The target was protein DsrB from Rouxiella badensis.

Target sequence: MGQIMKVNDLVTVKTDGGVRREGTVLEVETFYEGVMYLVALEDYPAGIWFFNESQSKDGTFVEPRDA

Starting nanobody, numbered sequentially along the chain: QVQLVESGGGLVQAGGSLRLSCAVSGRTSSTGTVGWFRQAPGKEREFVAGILWDGGLTYVADSAKGRFTISRDNAKNSVYLQMDSLKPEDTALYYCAASDLKGLGGGHRAAFYDYWGQGTQVTVSS

Here is the predicted structure of the unmutated complex.
Amino acid sequence: MGQIMKVNDLVTVKTDGGVRREGTVLEVETFYEGVMYLVALEDYPAGIWFFNESQSKDGTFVEPRDA
Amino acid sequence: QVQLVESGGGLVQAGGSLRLSCAVSGRTSSTGTVGWFRQAPGKEREFVAGILWDGGLTYVADSAKGRFTISRDNAKNSVYLQMDSLKPEDTALYYCAASDLKGLGGGHRAAFYDYWGQGTQVTVSS
């Protein structure tokens, strides 16, 4: 039962090394299969797309930072 | 217009190594993403690893973490998957896939990647 995050939300994202990185949501696109988030990171201020797959814990990349 | 050709597959004994290559042609952007996926008989296609052309940020799936390494060679327009400590469970058809967008993650494969190779078979014998 994941919440859909919104533009300007503060989030963490799953990357290599298992350590989640902090970022800010720039764009949100909803699809049948899940939600795509464009997330600004310190070294990628224009953003990188991450995908939260519906009903998949391993396919969930973006989480609220204060969750 | 963008075409991807995988190579380097084959038969290898458990514990062995292979290096897969993905040659990318027809690219119109120096940015974007290449990912490796695999599909074993009777299973869904599964994300293995991804890399950004720009900056080289990577993500390797938990099932392959510590054993597989993804890399790129921008001069050759190629992406590589170095597979070490291979297990029979790694037996699958391996695909490279590309998107013009920067992205990581292996959720729903078709939603992000627009271009796909034909696949190269990896068979790991016990």

All structures and outcomes here were computed, with each verdict coming from a structure prediction model rather than an assay.

The first mutant carried L104I in CDR3, and the predicted verdict was neutral for binding. The binder's Leu104 made a backbone-to-backbone hydrogen bond with the target's Trp49, and Ile kept it. That bond uses no side-chain atoms, which probably made the swap easy to tolerate. The starting design remained the reference, meaning the best design so far.

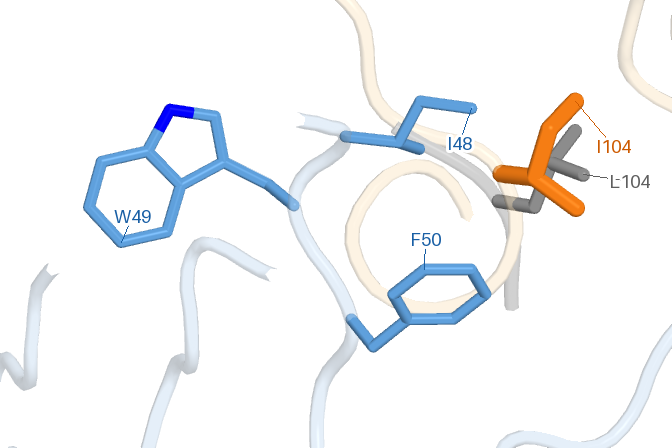
L104I beside target Ile48, Trp49 and Phe50, with the old side chain gray, the new one orange and target residues blue. Throughout, dashed lines are the polar contacts of just the one model drawn; the description keeps to bonds found in a majority of the models.

Per the model, G55A with L57R in CDR2 probably lowered affinity sharply. In the reference, Leu57 packed against the target's Tyr44 and Gly55 grazed it. The mutant could not be placed reliably, so its contacts were unknown. Replacing a hydrophobic partner with a charged one may have hurt, as may crowding at position 55.

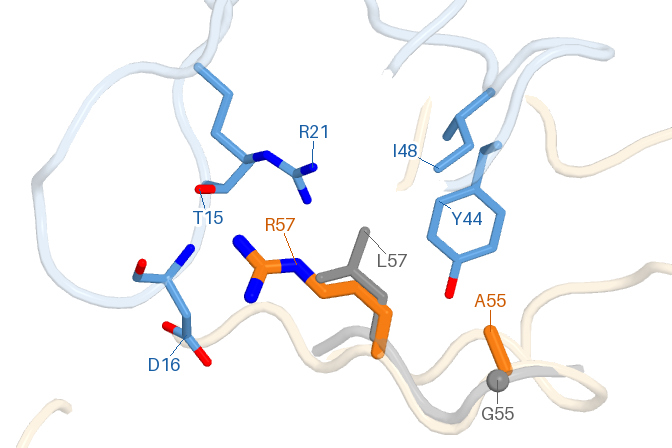
G55A and L57R laid onto the reference pose, near target Asp16, Tyr44 and Ile48.

Following L104Y and G106A in CDR3, the complex showed essentially unchanged predicted binding. Tyr104 kept the backbone bond, packed against the target's Thr15, Phe50 and Phe61, and hydrogen-bonded to its Asp16. Ala106 reached target Met36, Trp49 and Phe50, where Gly had made no steady contact. However, the binder's Thr58 lost its bond to Asp16, and its Tyr59 left target Lys14 and Thr15. Gains and losses may have cancelled, and the reference stayed.

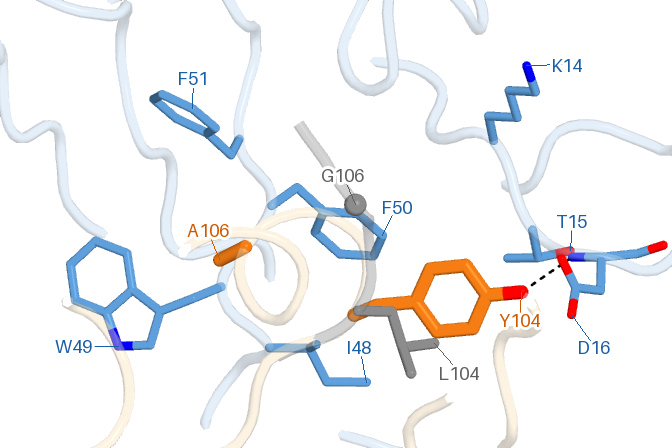
L104Y and G106A with target Thr15, Asp16, Trp49 and Phe50.

Given Y59P in CDR2, the mutant was expected to fall short of the reference. Tyr59 had rested against the target's Lys14, Thr15 and Phe61, and the model found no dependable pose with Pro. Proline lacks both the aromatic ring and a backbone NH, so either packing or local structure could have suffered.

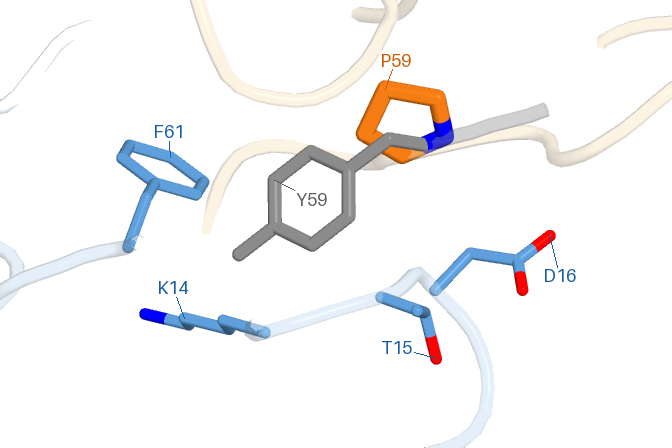
Y59P with target Lys14, Thr15, Asp16 and Phe61.

With L52I and Y59M in CDR2, the binder's affinity was predicted to fall. Leu52 had packed against the target's Tyr44 and Ile48, while Tyr59 covered the patch around its Phe61. The mutant's placement was uncertain. Both replacements were hydrophobic, which suggested that shape mattered too, though neither could be blamed individually.

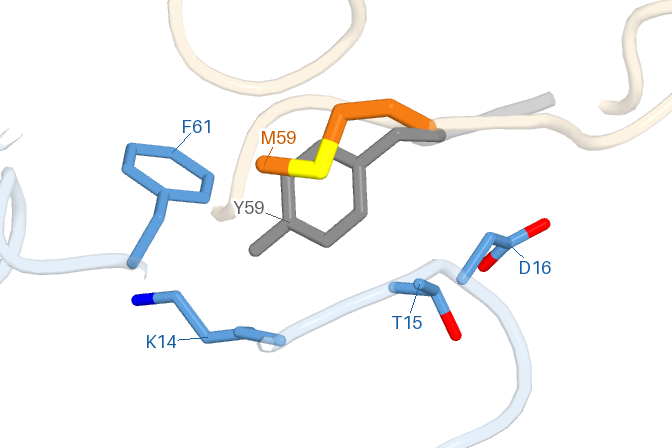
Y59M with target Lys14, Thr15, Asp16 and Phe61.

For G103L plus R109P in CDR3, the computed verdict was stabilizing for binding. Gly103 had only brushed the target's Ile48 and Trp49, whereas Leu packed against its Met36 and Trp49. Position 109 made no steady contact as Arg or Pro. Elsewhere, the binder's Asp62 gained a salt bridge to target Lys14, and its Phe112 reached target Phe31. Leu may have covered hydrophobic surface and Pro may have stiffened the loop, but their effects were not separated. This mutant became the reference.

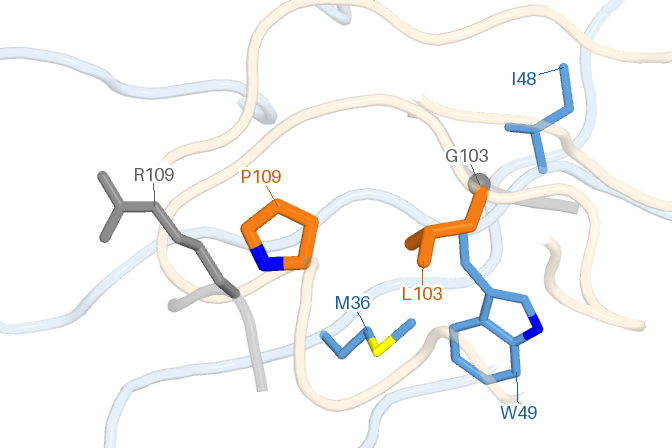
G103L and R109P with target Met36, Ile48 and Trp49.

According to the model, L103Y with G107I in CDR3 probably weakened binding. Leu103 had lain against the target's Met36 and Trp49, and Gly107 had just skimmed its Phe51 and Glu53. No trustworthy pose emerged. Both substitutions added bulk, perhaps more than the loop could accommodate.

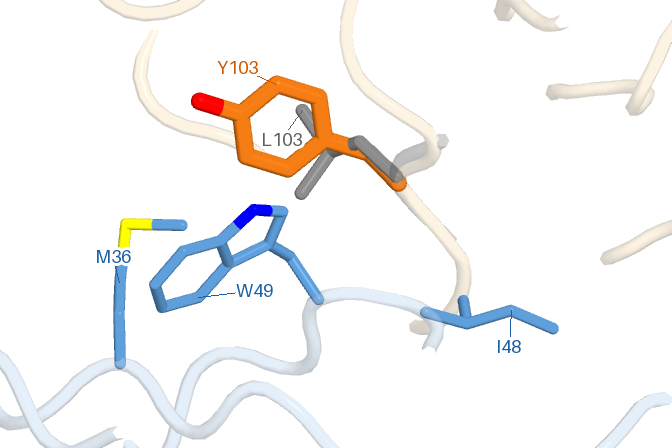
L103Y with target Met36, Ile48 and Trp49.

After L104F in CDR3, the modelled complex showed improved binding. Phe kept the backbone bond to the target's Trp49 and traded Leu's contact with Ile48 for packing against Thr15, Phe50 and Phe61. The binder's His108 also settled against Trp49 and Phe50, although its Thr58 and Tyr59 lost the same contacts as in the Tyr104 mutant. An aromatic ring seemed to suit this largely aromatic patch. Tyr had reached it without a net gain, but in a different background and with a second substitution. Phe104 was carried forward.

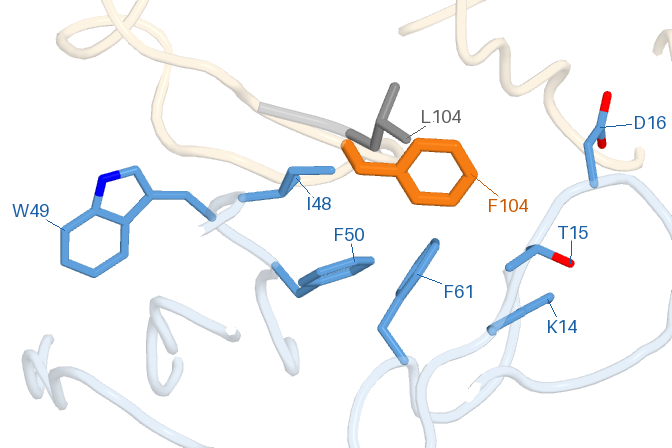
L104F with target Thr15, Ile48, Trp49, Phe50 and Phe61.

The mutant with P109F in CDR3 was expected to bind less well than the reference. Pro109 by then packed against the target's Phe51, and Phe kept that contact while adding target Glu33. Next door, however, the binder's His108 came away from target Trp49, Phe50 and Phe51. Proline's restricted backbone may have been holding its neighbour in place.

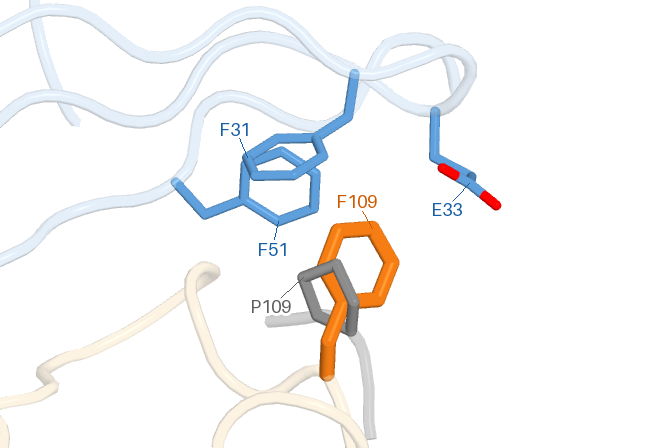
P109F with target Phe31, Glu33 and Phe51.

With D54L in CDR2 and G105R in CDR3, predicted affinity dropped steeply. Asp54 had lightly touched the target's Tyr44, and Gly105 its Phe61. The mutant had no reliable pose, and those faint contacts did not explain so large a loss. Either residue might have been supporting its loop's shape.

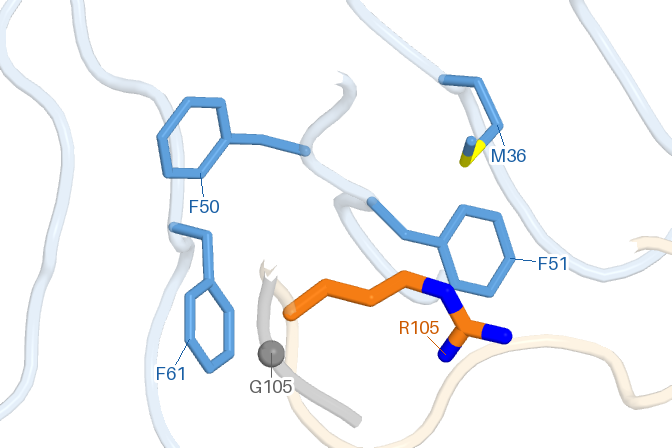
G105R with target Met36, Phe50, Phe51 and Phe61.

F104L together with G106K in CDR3 was predicted to be destabilizing for binding. Leu104 kept the backbone bond and touched target Ile48 and Phe50, but gave up Thr15 and Phe61. Lys106 packed against target Phe51 and formed a salt bridge with Glu53, where Gly had made only glancing contacts. The binder's Thr58 and Tyr59 recovered some earlier contacts, while its His108 lost Trp49 and Phe50. Since this largely undid the changes seen with L104F, losing the ring was a plausible cause, though Lys may have contributed.

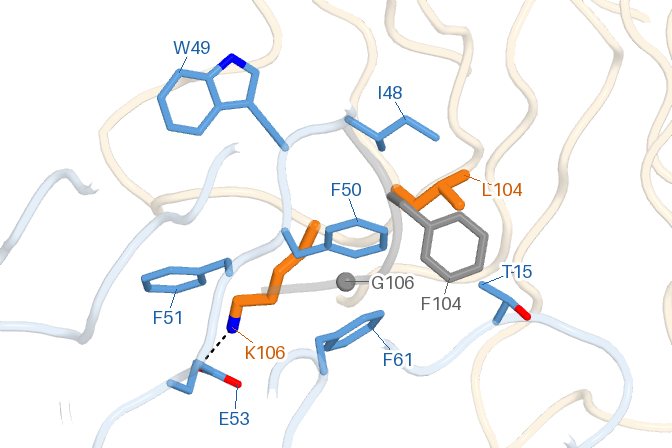
F104L and G106K with target Thr15, Phe50, Phe51, Glu53 and Phe61.

Per the model, L57H with T58S in CDR2 probably cut affinity severely. His57 still packed against the target's Tyr44 and added a hydrogen bond to it, while Ser58, like Thr, hardly touched target Asp16. Yet the binder's Leu52 and Lys102 both lost target Ile48, and its framework Lys65 lost a salt bridge to Asp16. The pair appeared to disturb the wider fit more than one new bond could repay.

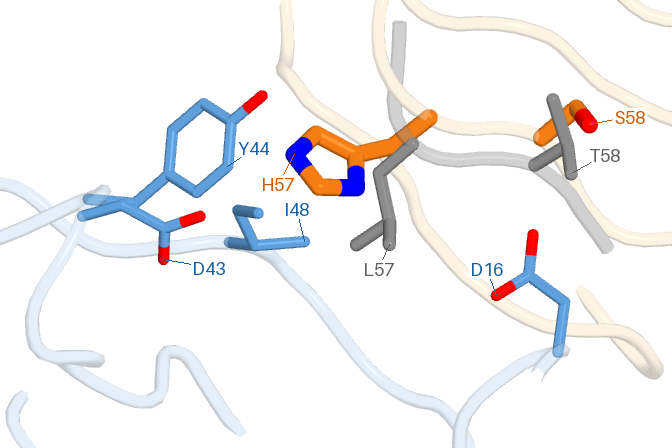
L57H and T58S with target Asp16, Tyr44 and Ile48.

Following A111R in CDR3, the complex showed better predicted binding. Ala111 had made no steady contact, but the long, positively charged Arg formed a salt bridge with the target's Glu33. The binder's Pro109 also packed against Glu33, while its Tyr59 lost a hydrogen bond to target Asp58. The new charge pair was the likely benefit, and this mutant became the reference.

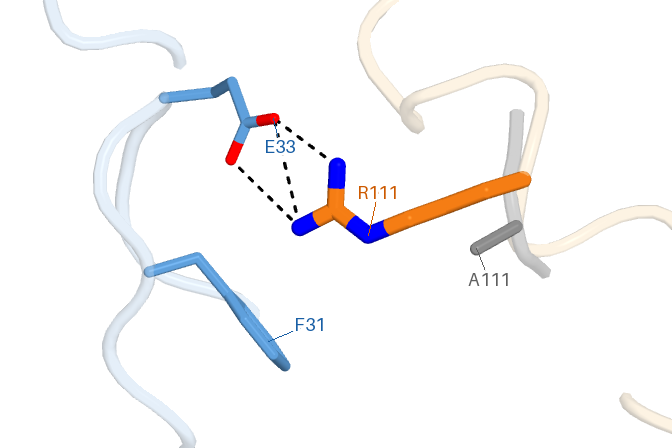
A111R with target Phe31 and Glu33.

Given R111L in CDR3, the mutant was expected to fall far below the reference. Leu could not form the salt bridge and made no steady target contact. The binder's Pro109 also lost target Glu33, and its His108 lost target Met36 and Trp49. This supported the idea that Arg111 helped anchor that stretch of the loop.

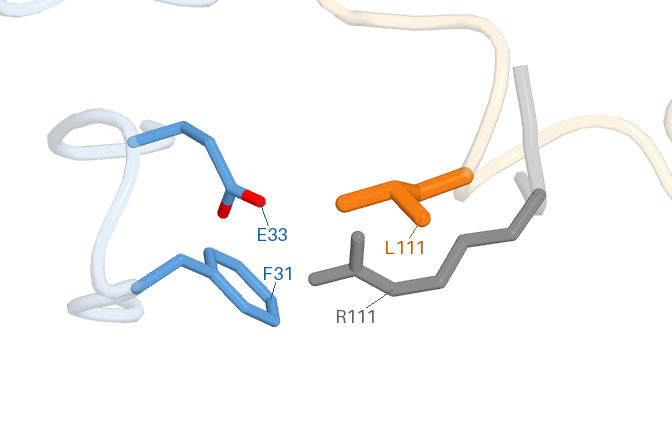
R111L with target Phe31 and Glu33.

With T33A in CDR1 and G106D in CDR3, the binder's affinity was predicted to rise. Its position 33 made no steady contact before or after, while Asp106 packed against the target's Phe61, which Gly had only grazed. The binder's Tyr59, Phe104 and Phe112 gained target Thr15, Ile48 and Phe51, respectively. Asp formed no salt bridge, so better seating of the loops seemed likelier than a charge effect. Both substitutions were kept, with the credit unresolved.

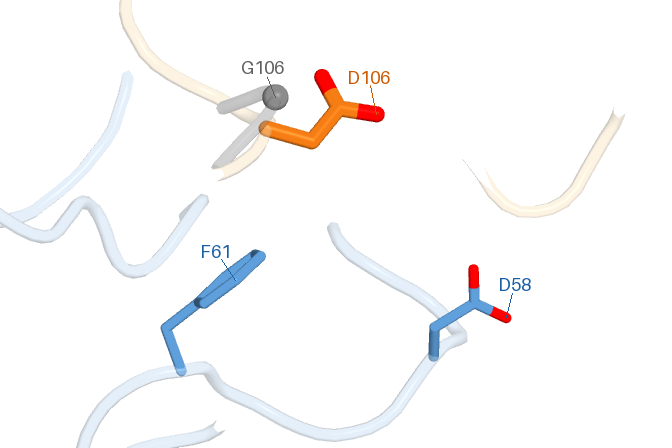
G106D with target Asp58 and Phe61.

For L52M in CDR2, the computed verdict was strongly destabilizing for binding. Leu52 had spanned the target's Tyr44 and Ile48, but Met held only Ile48. The binder's Tyr59 and Phe112 also lost their recently gained contacts with target Thr15 and Phe51. Along with the earlier Ile52 double mutant, this suggested a need for leucine's particular shape.

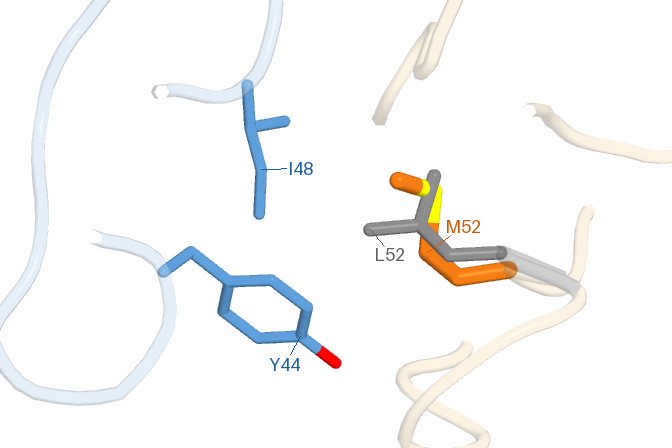
L52M with target Tyr44 and Ile48.

The best design overall carried T33A, G103L, L104F, G106D, R109P and A111R. It had a confidently modelled interface and was predicted to bind far better than the starting nanobody.

Final sequence: QVQLVESGGGLVQAGGSLRLSCAVSGRTSSTGAVGWFRQAPGKEREFVAGILWDGGLTYVADSAKGRFTISRDNAKNSVYLQMDSLKPEDTALYYCAASDLKLFGDGHPARFYDYWGQGTQVTVSS

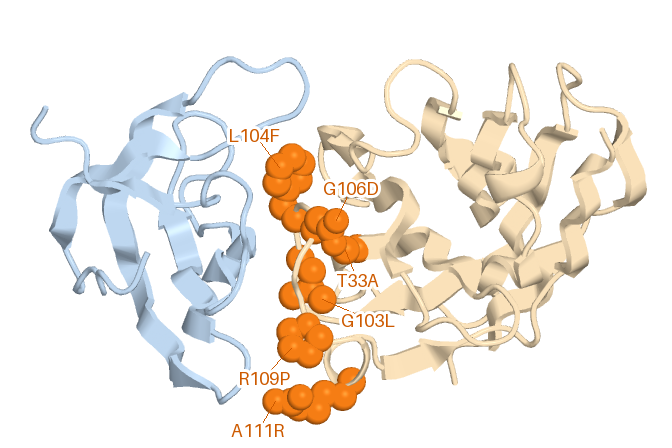
The whole final complex, with the target pale blue, the binder pale orange and side chains that differ from the start as orange spheres.

The predictions favored a CDR3 that paired its backbone with the target's Trp49 through positions 102 and 104, then covered the surrounding hydrophobic surface. That meant Leu101 and Leu103 on Trp49, Phe104 on Thr15, Ile48 and Phe50, His108 across Met36 and Trp49 through Phe51, and Phe112 on Phe31, Met36 and Phe51. Pro was preferred to Phe at binder position 109, and Asp106 was favored as part of a pair with Ala33. In CDR2, the model preferred Leu52 and Leu57 against target Tyr44 and the ring of Tyr59 near target Thr15 and Phe61. Positive side chains suited two of the target's acids, with Arg111 meeting Glu33 and Lys65 meeting Asp16.

The predictions argued against replacing those CDR2 residues, even with other hydrophobics, and against removing the charge at 111. Bulky replacements for the binder's Gly105 or Gly107 also looked risky, though they were tried only in pairs. A new hydrogen bond or salt bridge was not enough when established packing was lost with it.